# Fitting an antibody to a mixed surface on a cupin domain

How does a binder cover exposed hydrophobic side chains when charges of both signs sit beside them? Burying nonpolar surface is usually favorable, but taking water away from a charge has a cost. That was the problem posed by this site on a cupin type-2 domain-containing protein from Actinomycetes.

Target sequence: MLVTGDSAARHEFGGFEFRPLAVPSTGSTEIALWTVDVPEGGDGTPHSASKEEVFYVLSGSVTIQGQTAGPGDAIVVPPNTELSLTGGPARVVVATSVGITGTLADGRTITPPWSV

Starting antibody Fv: VH: EVQLVQSGAEVKKPGASVKVSCKASGYTFTDSFIHWVRQAPGQGLEWIGGITARSGTIKYRQKFQGRVTMTADTSTSTVYMELSSLRSEDTAVYYCAREEIQEGGDYYFIGFDVWGQGTLVTVSS VL: DVQVTQSPSSLSASVGDRVTITCRSSQSLKWFFDKNVLSWYLHKPGKAPQLLIYEGSNRASGVPDRFSGSGSGTDFTLTISSLQPEDFATYYCMQFYNFIYTFGQGTKVEIK

The predicted pose of the binder on its target:
Amino acid sequence: MLVTGDSAARHEFGGFEFRPLAVPSTGSTEIALWTVDVPEGGDGTPHSASKEEVFYVLSGSVTIQGQTAGPGDAIVVPPNTELSLTGGPARVVVATSVGITGTLADGRTITPPWSV
Amino acid sequence: EVQLVQSGAEVKKPGASVKVSCKASGYTFTDSFIHWVRQAPGQGLEWIGGITARSGTIKYRQKFQGRVTMTADTSTSTVYMELSSLRSEDTAVYYCAREEIQEGGDYYFIGFDVWGQGTLVTVSS
Amino acid sequence: DVQVTQSPSSLSASVGDRVTITCRSSQSLKWFFDKNVLSWYLHKPGKAPQLLIYEGSNRASGVPDRFSGSGSGTDFTLTISSLQPEDFATYYCMQFYNFIYTFGQGTKVEIK
């Protein structure tokens, strides 16, 4: 099933824009994939995710866990490891497993709407 | 039935501290945030802060930072709020309130669904 | 912090009247899953506050059908379709976007 970038849902959170491409609502059962647009000077909320995430940079640059990545670079973040996306502007592909949740600093678990 | 039962009224002098208890029953205590909300005479409701019952993680409104302490005792399903350096402006009814912590695909943003009966704290010279 | 402002601060009404209270937020309260992070409460002197409406429009368990909530984003309305004697109280909205909790200043509903 084709999901075009122009027809993908759009979720805005803190100036970041998330576009789910391969997720349960679009027919994926095992792998989840979305893009995130990081604004210039982006300062993403620190959180951890319940599953491994791969961040592949399509354009621009982004800093994750103190490492700055540019186009063609990938950063692997293990489960339950605190991260935030900073810097920008950038477009990043995020690949992970279906069922991923995020944990905030106060211990609450939130299911990101762009992951379902 | 889900209940929050608070300790009784307190009369304090300026400069003292007060410790109010909130005992939970009828649900899994560690699946909740317990919040404290007060109402001074003639004023509206004011959120003070909250504590995660499981881990003891705390969040306070900035104006109370340094004067408020919250603790949770999972063995008795009880939360305590202590407010120090009391002033006459701290005279209020203090309520505890439950926010249920949820996990999974759908998160329901309910807010404070269960409240204690309130504790009057009077600060007078 | 997100601020919410209620209007009016007080009103007088008769039994059977339709009552409308508004809550306006300094920013959109739409959050995860396009849900509005706003609740309405009723508070009578000497009693604990009572949850009436959550997510802007969902009636809490046990709340009479005459209470309804509407609105989205920044503008929310609580409506009492036919005011009853037990409904005179102070009403509060509360926002908790990103789990930061702020009450409106309250709306006192008095019976004429």

Every structure and binding outcome here was computed, and none was measured. Numbering runs sequentially along each chain. Antibody residues are marked heavy or light, and unmarked residues belong to the target. Each round was compared with the baseline, the best design up to that point.

## 1. Light F32R, F33H and Y101R

In CDR-L1, light F32 lay against F13, I110 and W114, and light F33 against T111 and P113. Light Y101 in CDR-L3 hydrogen-bonded to R108. The variant showed reduced predicted binding. No reliable pose emerged, though lost hydrophobic packing and a new positive charge near R108 were plausible causes.

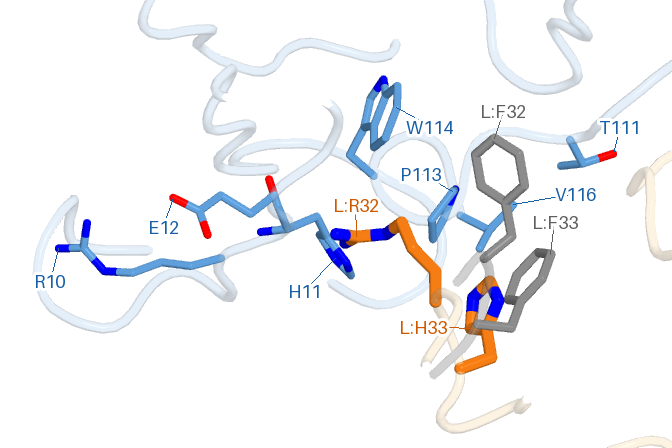
Light F32R and F33H overlaid on the earlier pose, with old side chains gray, new ones orange, and target residues including T111, P113 and W114 blue. The close-ups each come from a single predicted structure, whose polar contacts are dashed; some don't hold up in repeat predictions, and the text doesn't count them.

## 2. Heavy Y107V

Heavy Y107 in CDR-H3 rested on I110. With valine there, predicted binding went down. The complex could not be modelled confidently, but valine was probably too short to stand in for the ring.

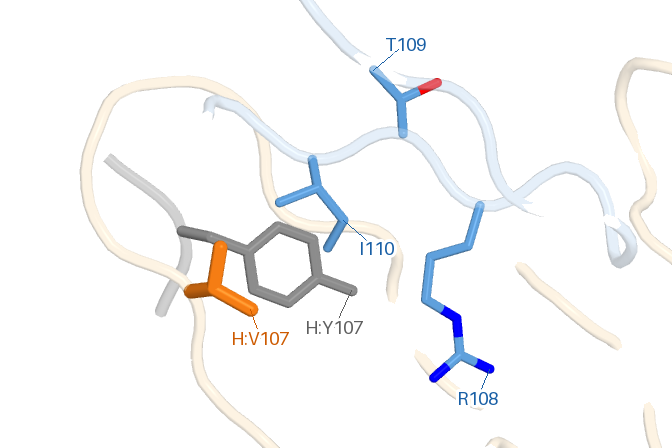
Heavy Y107V beside R108, T109 and I110.

## 3. Heavy F33E and E99W

Heavy F33 in CDR-H1 contacted D106, while heavy E99 in CDR-H3 formed a salt bridge with R108. Calculations indicated that the pair disfavored complex formation. The pose was uncertain, and either placing an acid near D106 or removing the partner of R108 could have been responsible.

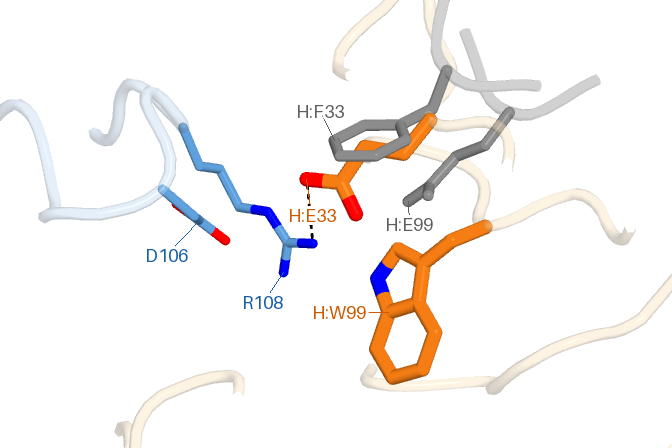
Heavy F33E and E99W with D106 and R108.

## 4. Light F32W

This replacement enlarged the ring that met F13, I110 and W114. The variant showed essentially unchanged predicted binding, so phenylalanine stayed. Tryptophan touched the same residues, suggesting that the extra bulk was tolerated but added little.

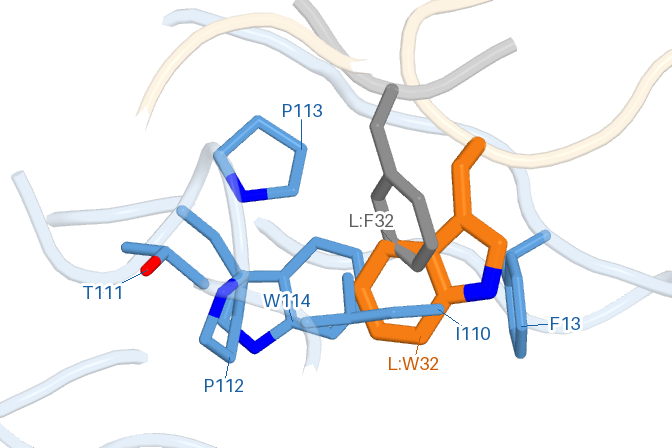
Light F32W among F13, I110, P113 and W114.

## 5. Heavy E99R and G105A, light Y101F

Heavy E99 and light Y101 both made polar contacts with R108, and heavy G105 grazed T111. With these replacements, modelled binding dropped, leaving no dependable pose. Charge reversal opposite R108 was an obvious suspect, but it was not tested alone.

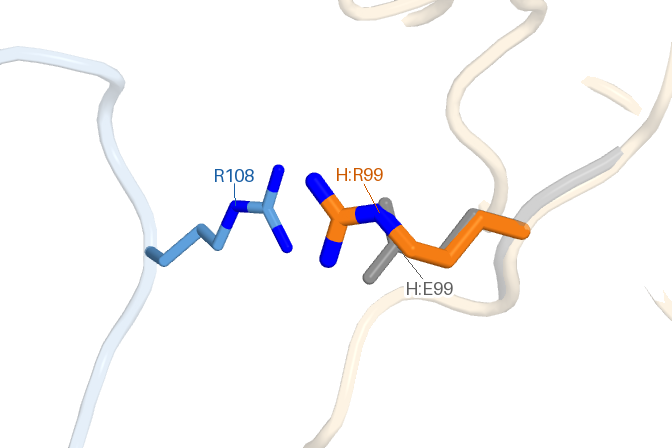
Heavy E99R overlaid on the earlier pose beside R108.

## 6. Heavy T57V and Y108T, light F99M

Heavy T57 in CDR-H2 touched D106, heavy Y108 had no lasting target contact, and light F99 in CDR-L3 lay on L104 and R108. Calculations indicated that the combination favored complex formation, and it became the baseline.

Heavy V57 still met D106, and heavy T108 remained unengaged. Light M99 covered L104, A105 and D106, while light W31 gained contact with L104. Better packing along this stretch may have helped, though no single replacement could be credited.

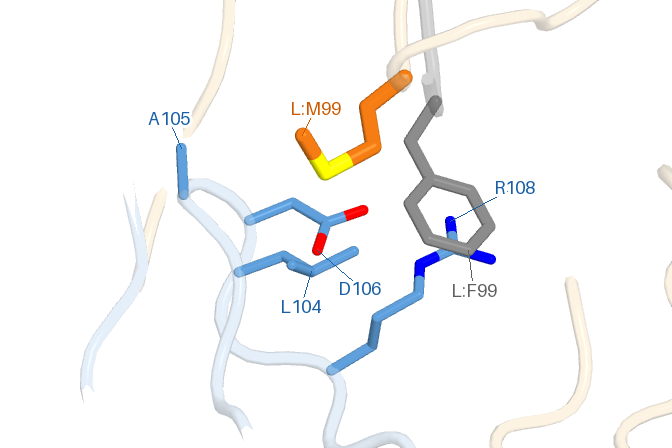
Light F99M near L104, A105, D106 and R108, with the old binder overlaid on the new pose.

## 7. Heavy F109L, light F32D and N98D

Light F32 sat among F13, L104, I110 and W114. Heavy F109 only brushed R108 and I110, as light N98 did T45. The variant showed greatly reduced predicted binding and gave no trustworthy pose. A carboxylate in that hydrophobic patch was probably costly, although the other replacements may have contributed.

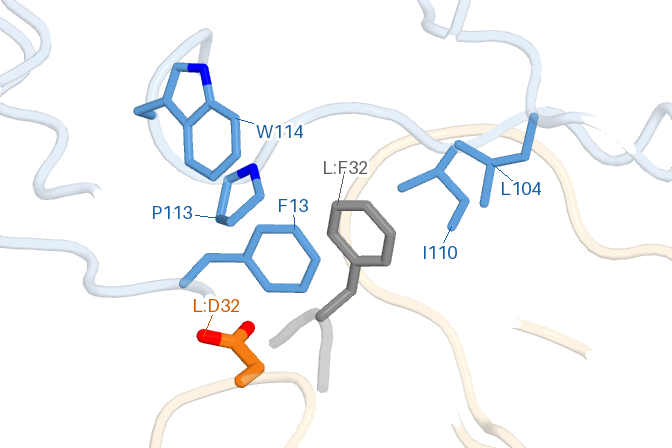
Light F32D overlaid on the earlier pose among F13, L104, I110 and W114.

## 8. Heavy T52N and G105T

Heavy T52 in CDR-H2 hydrogen-bonded to the D106 backbone, and heavy G105 scarcely reached T111. Predicted binding went up, and both replacements were kept.

Heavy N52 preserved the hydrogen bond, heavy T105 settled against T111 and V116, and heavy K59 gained contact with D106. Threonine plausibly filled space that glycine had left empty, but its effect was not isolated.

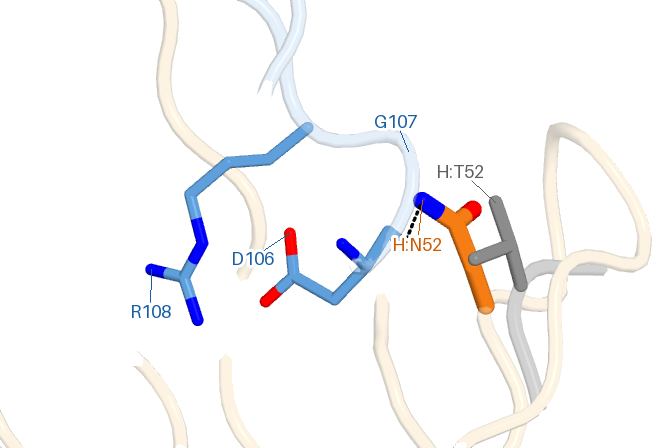
Heavy T52N beside D106, G107 and R108.

## 9. Light F32Q and F33V

Light F32 contacted F13, L104, I110 and W114, while light F33 lay on I110 and P113. By calculation, the pair disfavored complex formation.

Light Q32 only skimmed E12 and P113, light V33 made no consistent contact, and light W31 left L104. A new salt bridge from light K30 to E12 and contact between heavy T105 and P113 apparently could not repay the lost aromatic packing.

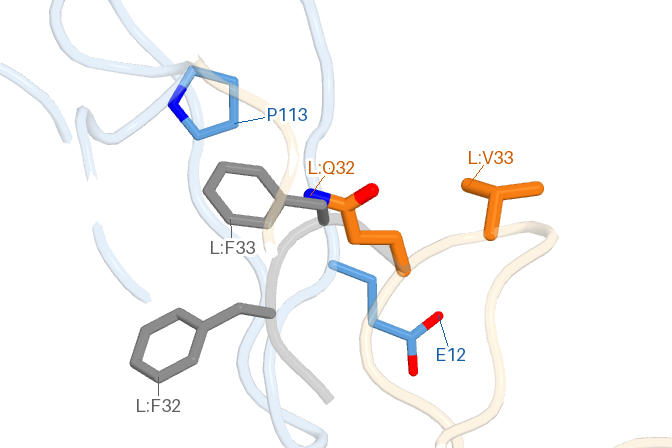
Light F32Q and F33V near E12 and P113, with the old binder overlaid on the new pose.

## 10. Heavy F33D and N52A, light M99K

All three positions bordered D106. Heavy F33 also touched R108, heavy N52 bonded to the D106 backbone, and light M99 also covered L104. The variant showed much weaker predicted binding, with no reliable pose. Swapping nonpolar side chains for charges while deleting a hydrogen-bonding group offered several possible causes.

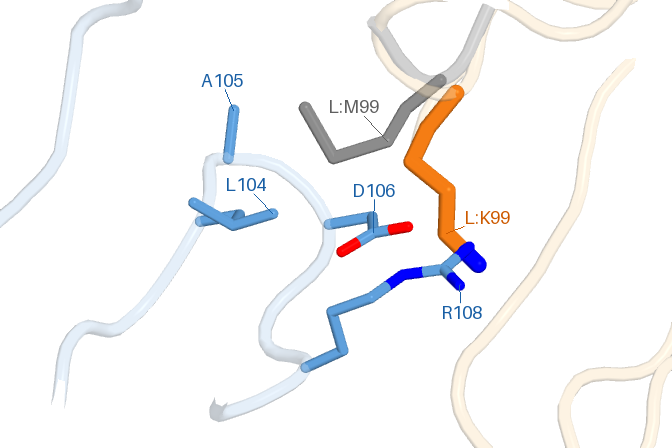
Light M99K overlaid on the earlier pose near L104, A105, D106 and R108.

## 11. Light M99F

Light M99, lying on L104 and D106, reverted to the starting phenylalanine. Modelled binding rose, and the replacement was carried forward.

The ring spanned T45, L104, A105 and D106. Hydrogen bonds to the target backbone appeared from heavy N52 to G107, heavy Y107 to T111, and the light W31 backbone to G14. Meanwhile, light W31 lost L104, and light F32 lost I110 and W114. The rigid ring may have seated the interface better, which suggested that round 6 had owed its gain to the heavy-chain replacements.

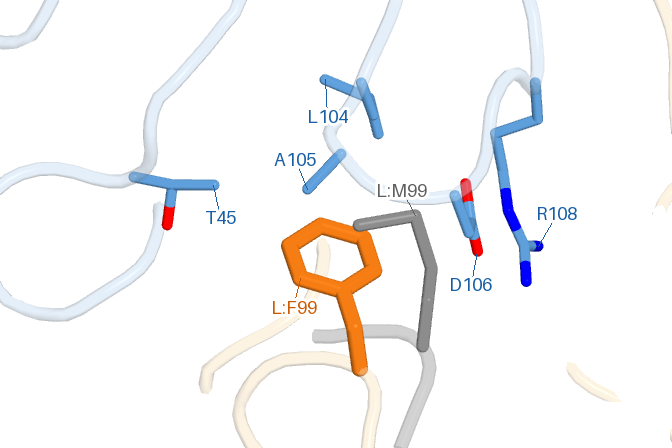
Light M99F with T45, L104, A105 and D106.

## 12. Heavy F33Y, G104L and Y107R

Heavy F33 covered D106 and R108, and heavy G104 grazed T111. Heavy Y107 rested on I110 and bonded to the T111 backbone. Calculations indicated that this set strongly disfavored complex formation.

The pose shifted: heavy Y33 kept only D106, heavy L104 met I110, and heavy R107 found no stable partner. Heavy T105 lost T111, and light W31 lost its bond to G14. Removing heavy Y107 may have mattered, but the effects could not be separated.

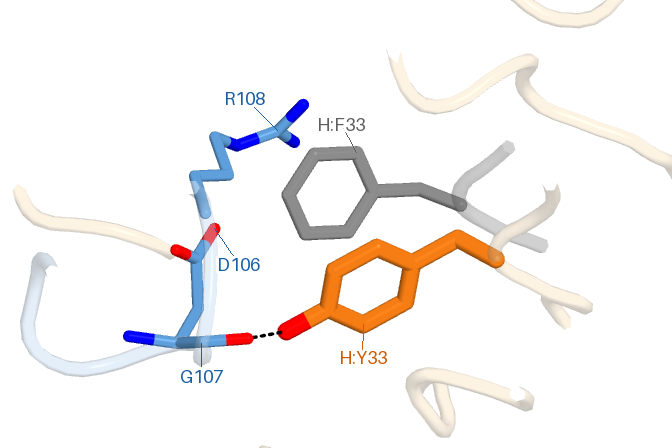
Heavy F33Y beside D106, G107 and R108.

## 13. Heavy S55P, V57T and Y107D

Heavy S55 brushed G107, heavy V57 lay against D106 and G107, and heavy Y107 engaged I110 and T111. The variant showed sharply reduced predicted binding and could not be placed with confidence. Aspartate was probably a poor neighbor for I110, and proline may also have distorted CDR-H2.

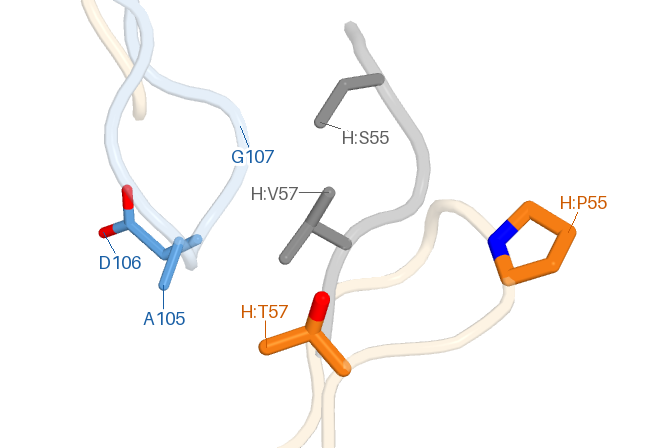
Heavy V57T and S55P near A105, D106 and G107.

## 14. Light D34G

Light D34 in CDR-L1 shared a backbone-to-backbone hydrogen bond with E12, but also pressed its negative charge close to that glutamate. With glycine there, predicted binding went up, giving a new baseline. The backbone bond survived, so the likely benefit was relief of charge repulsion.

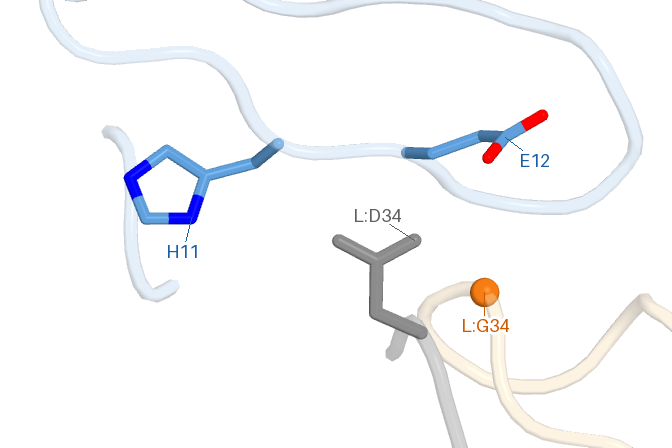
Light D34G beside H11 and E12.

## 15. Heavy N52D and light W31Q

Heavy N52 hydrogen-bonded to the backbone of D106 and G107. Light W31 covered F13 and G14 and bonded to the G14 backbone. In the calculations, the pair strongly disfavored complex formation.

Both new residues made only glancing contacts, and heavy Y107 traded its T111 bond for one to R108. Aspartate lacks the donor amide of asparagine, and glutamine lacks the broad face of tryptophan, so either could explain the loss.

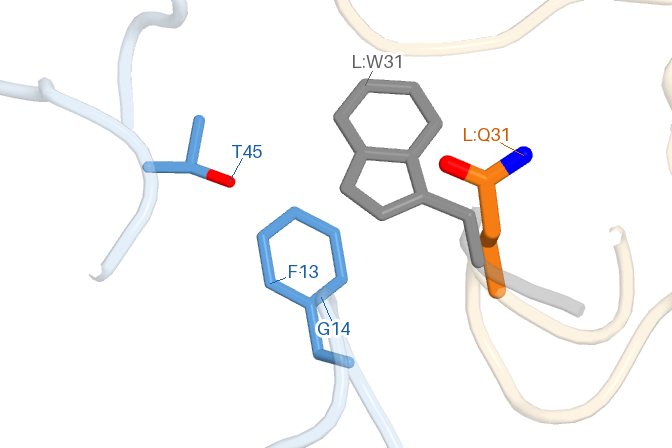
Light W31Q with F13, G14 and T45.

## 16. Heavy Y107T

This replacement removed the tyrosine that touched I110 and bonded to the T111 backbone. The variant showed greatly reduced predicted binding.

Threonine hardly reached I110, the T111 bond vanished, and light W31 stopped packing against G14. New contacts from light F32 to L104 and light F96 to R108 did not compensate. As with valine in round 2, a short branched side chain seemed to lack the necessary reach.

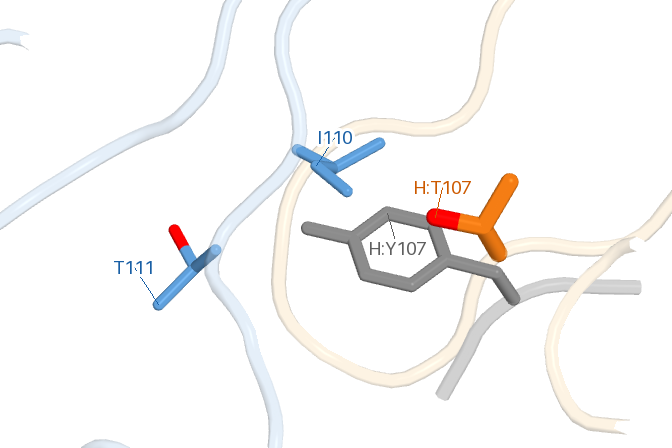
Heavy Y107T beside I110 and T111.

## 17. Light F33A

Light F33 was nestled among F13, I110, P113 and W114. With alanine there, modelled binding fell steeply.

Light A33 merely brushed E12, and light W31 lost its hold on G14. Light F32 moved from R108 to I110, and hydrogen bonds formed from heavy G104 to T111 and light Y101 to R108. These adjustments apparently could not replace a ring in the hydrophobic patch.

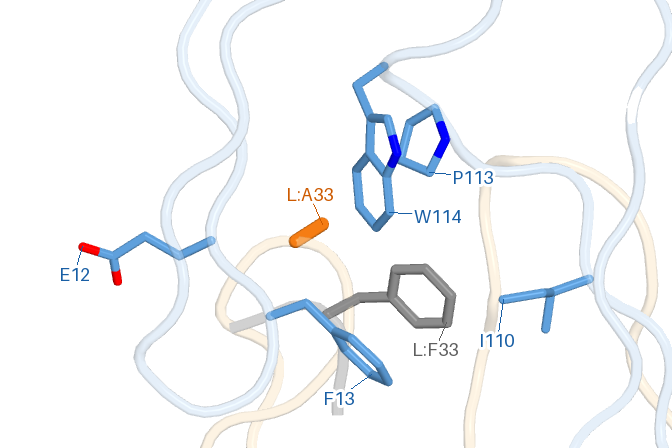
Light F33A with E12, F13, I110, P113 and W114.

## What the predictions favored

The best design came from round 14 and ranked far above the start in predicted binding. It carried heavy T52N, T57V, G105T and Y108T, plus light D34G.

Final sequence: VH: EVQLVQSGAEVKKPGASVKVSCKASGYTFTDSFIHWVRQAPGQGLEWIGGINARSGVIKYRQKFQGRVTMTADTSTSTVYMELSSLRSEDTAVYYCAREEIQEGTDYTFIGFDVWGQGTLVTVSS VL: DVQVTQSPSSLSASVGDRVTITCRSSQSLKWFFGKNVLSWYLHKPGKAPQLLIYEGSNRASGVPDRFSGSGSGTDFTLTISSLQPEDFATYYCMQFYNFIYTFGQGTKVEIK

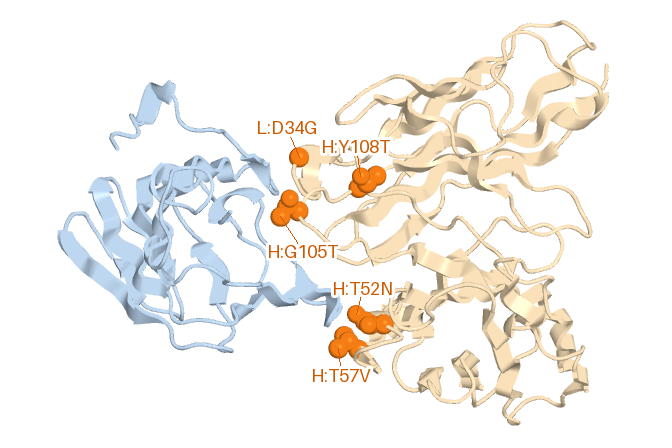
The final complex, with the target pale blue, the binder pale orange and side chains that differ from the start as orange spheres.

The predictions favored aromatic rings over the target's nonpolar surface. Single replacements supported light F33 against F13, I110, P113 and W114, heavy Y107 against I110 and the T111 backbone, and light F99 around L104. Light position 32 accepted phenylalanine or tryptophan.

Evidence elsewhere came from combined replacements and was less certain. It pointed to rings at light W31 and heavy F33, an acid at heavy E99 opposite R108, and a neutral hydrogen-bond donor at heavy N52 for the D106 and G107 backbone. Compact side chains at heavy V57 and T105 completed the packing.

The predictions argued against shrinking the interface rings, exchanging them for charged residues, or facing a target charge with its like. Beside E12, they favored glycine at light position 34, which kept the backbone hydrogen bond without an acidic side chain.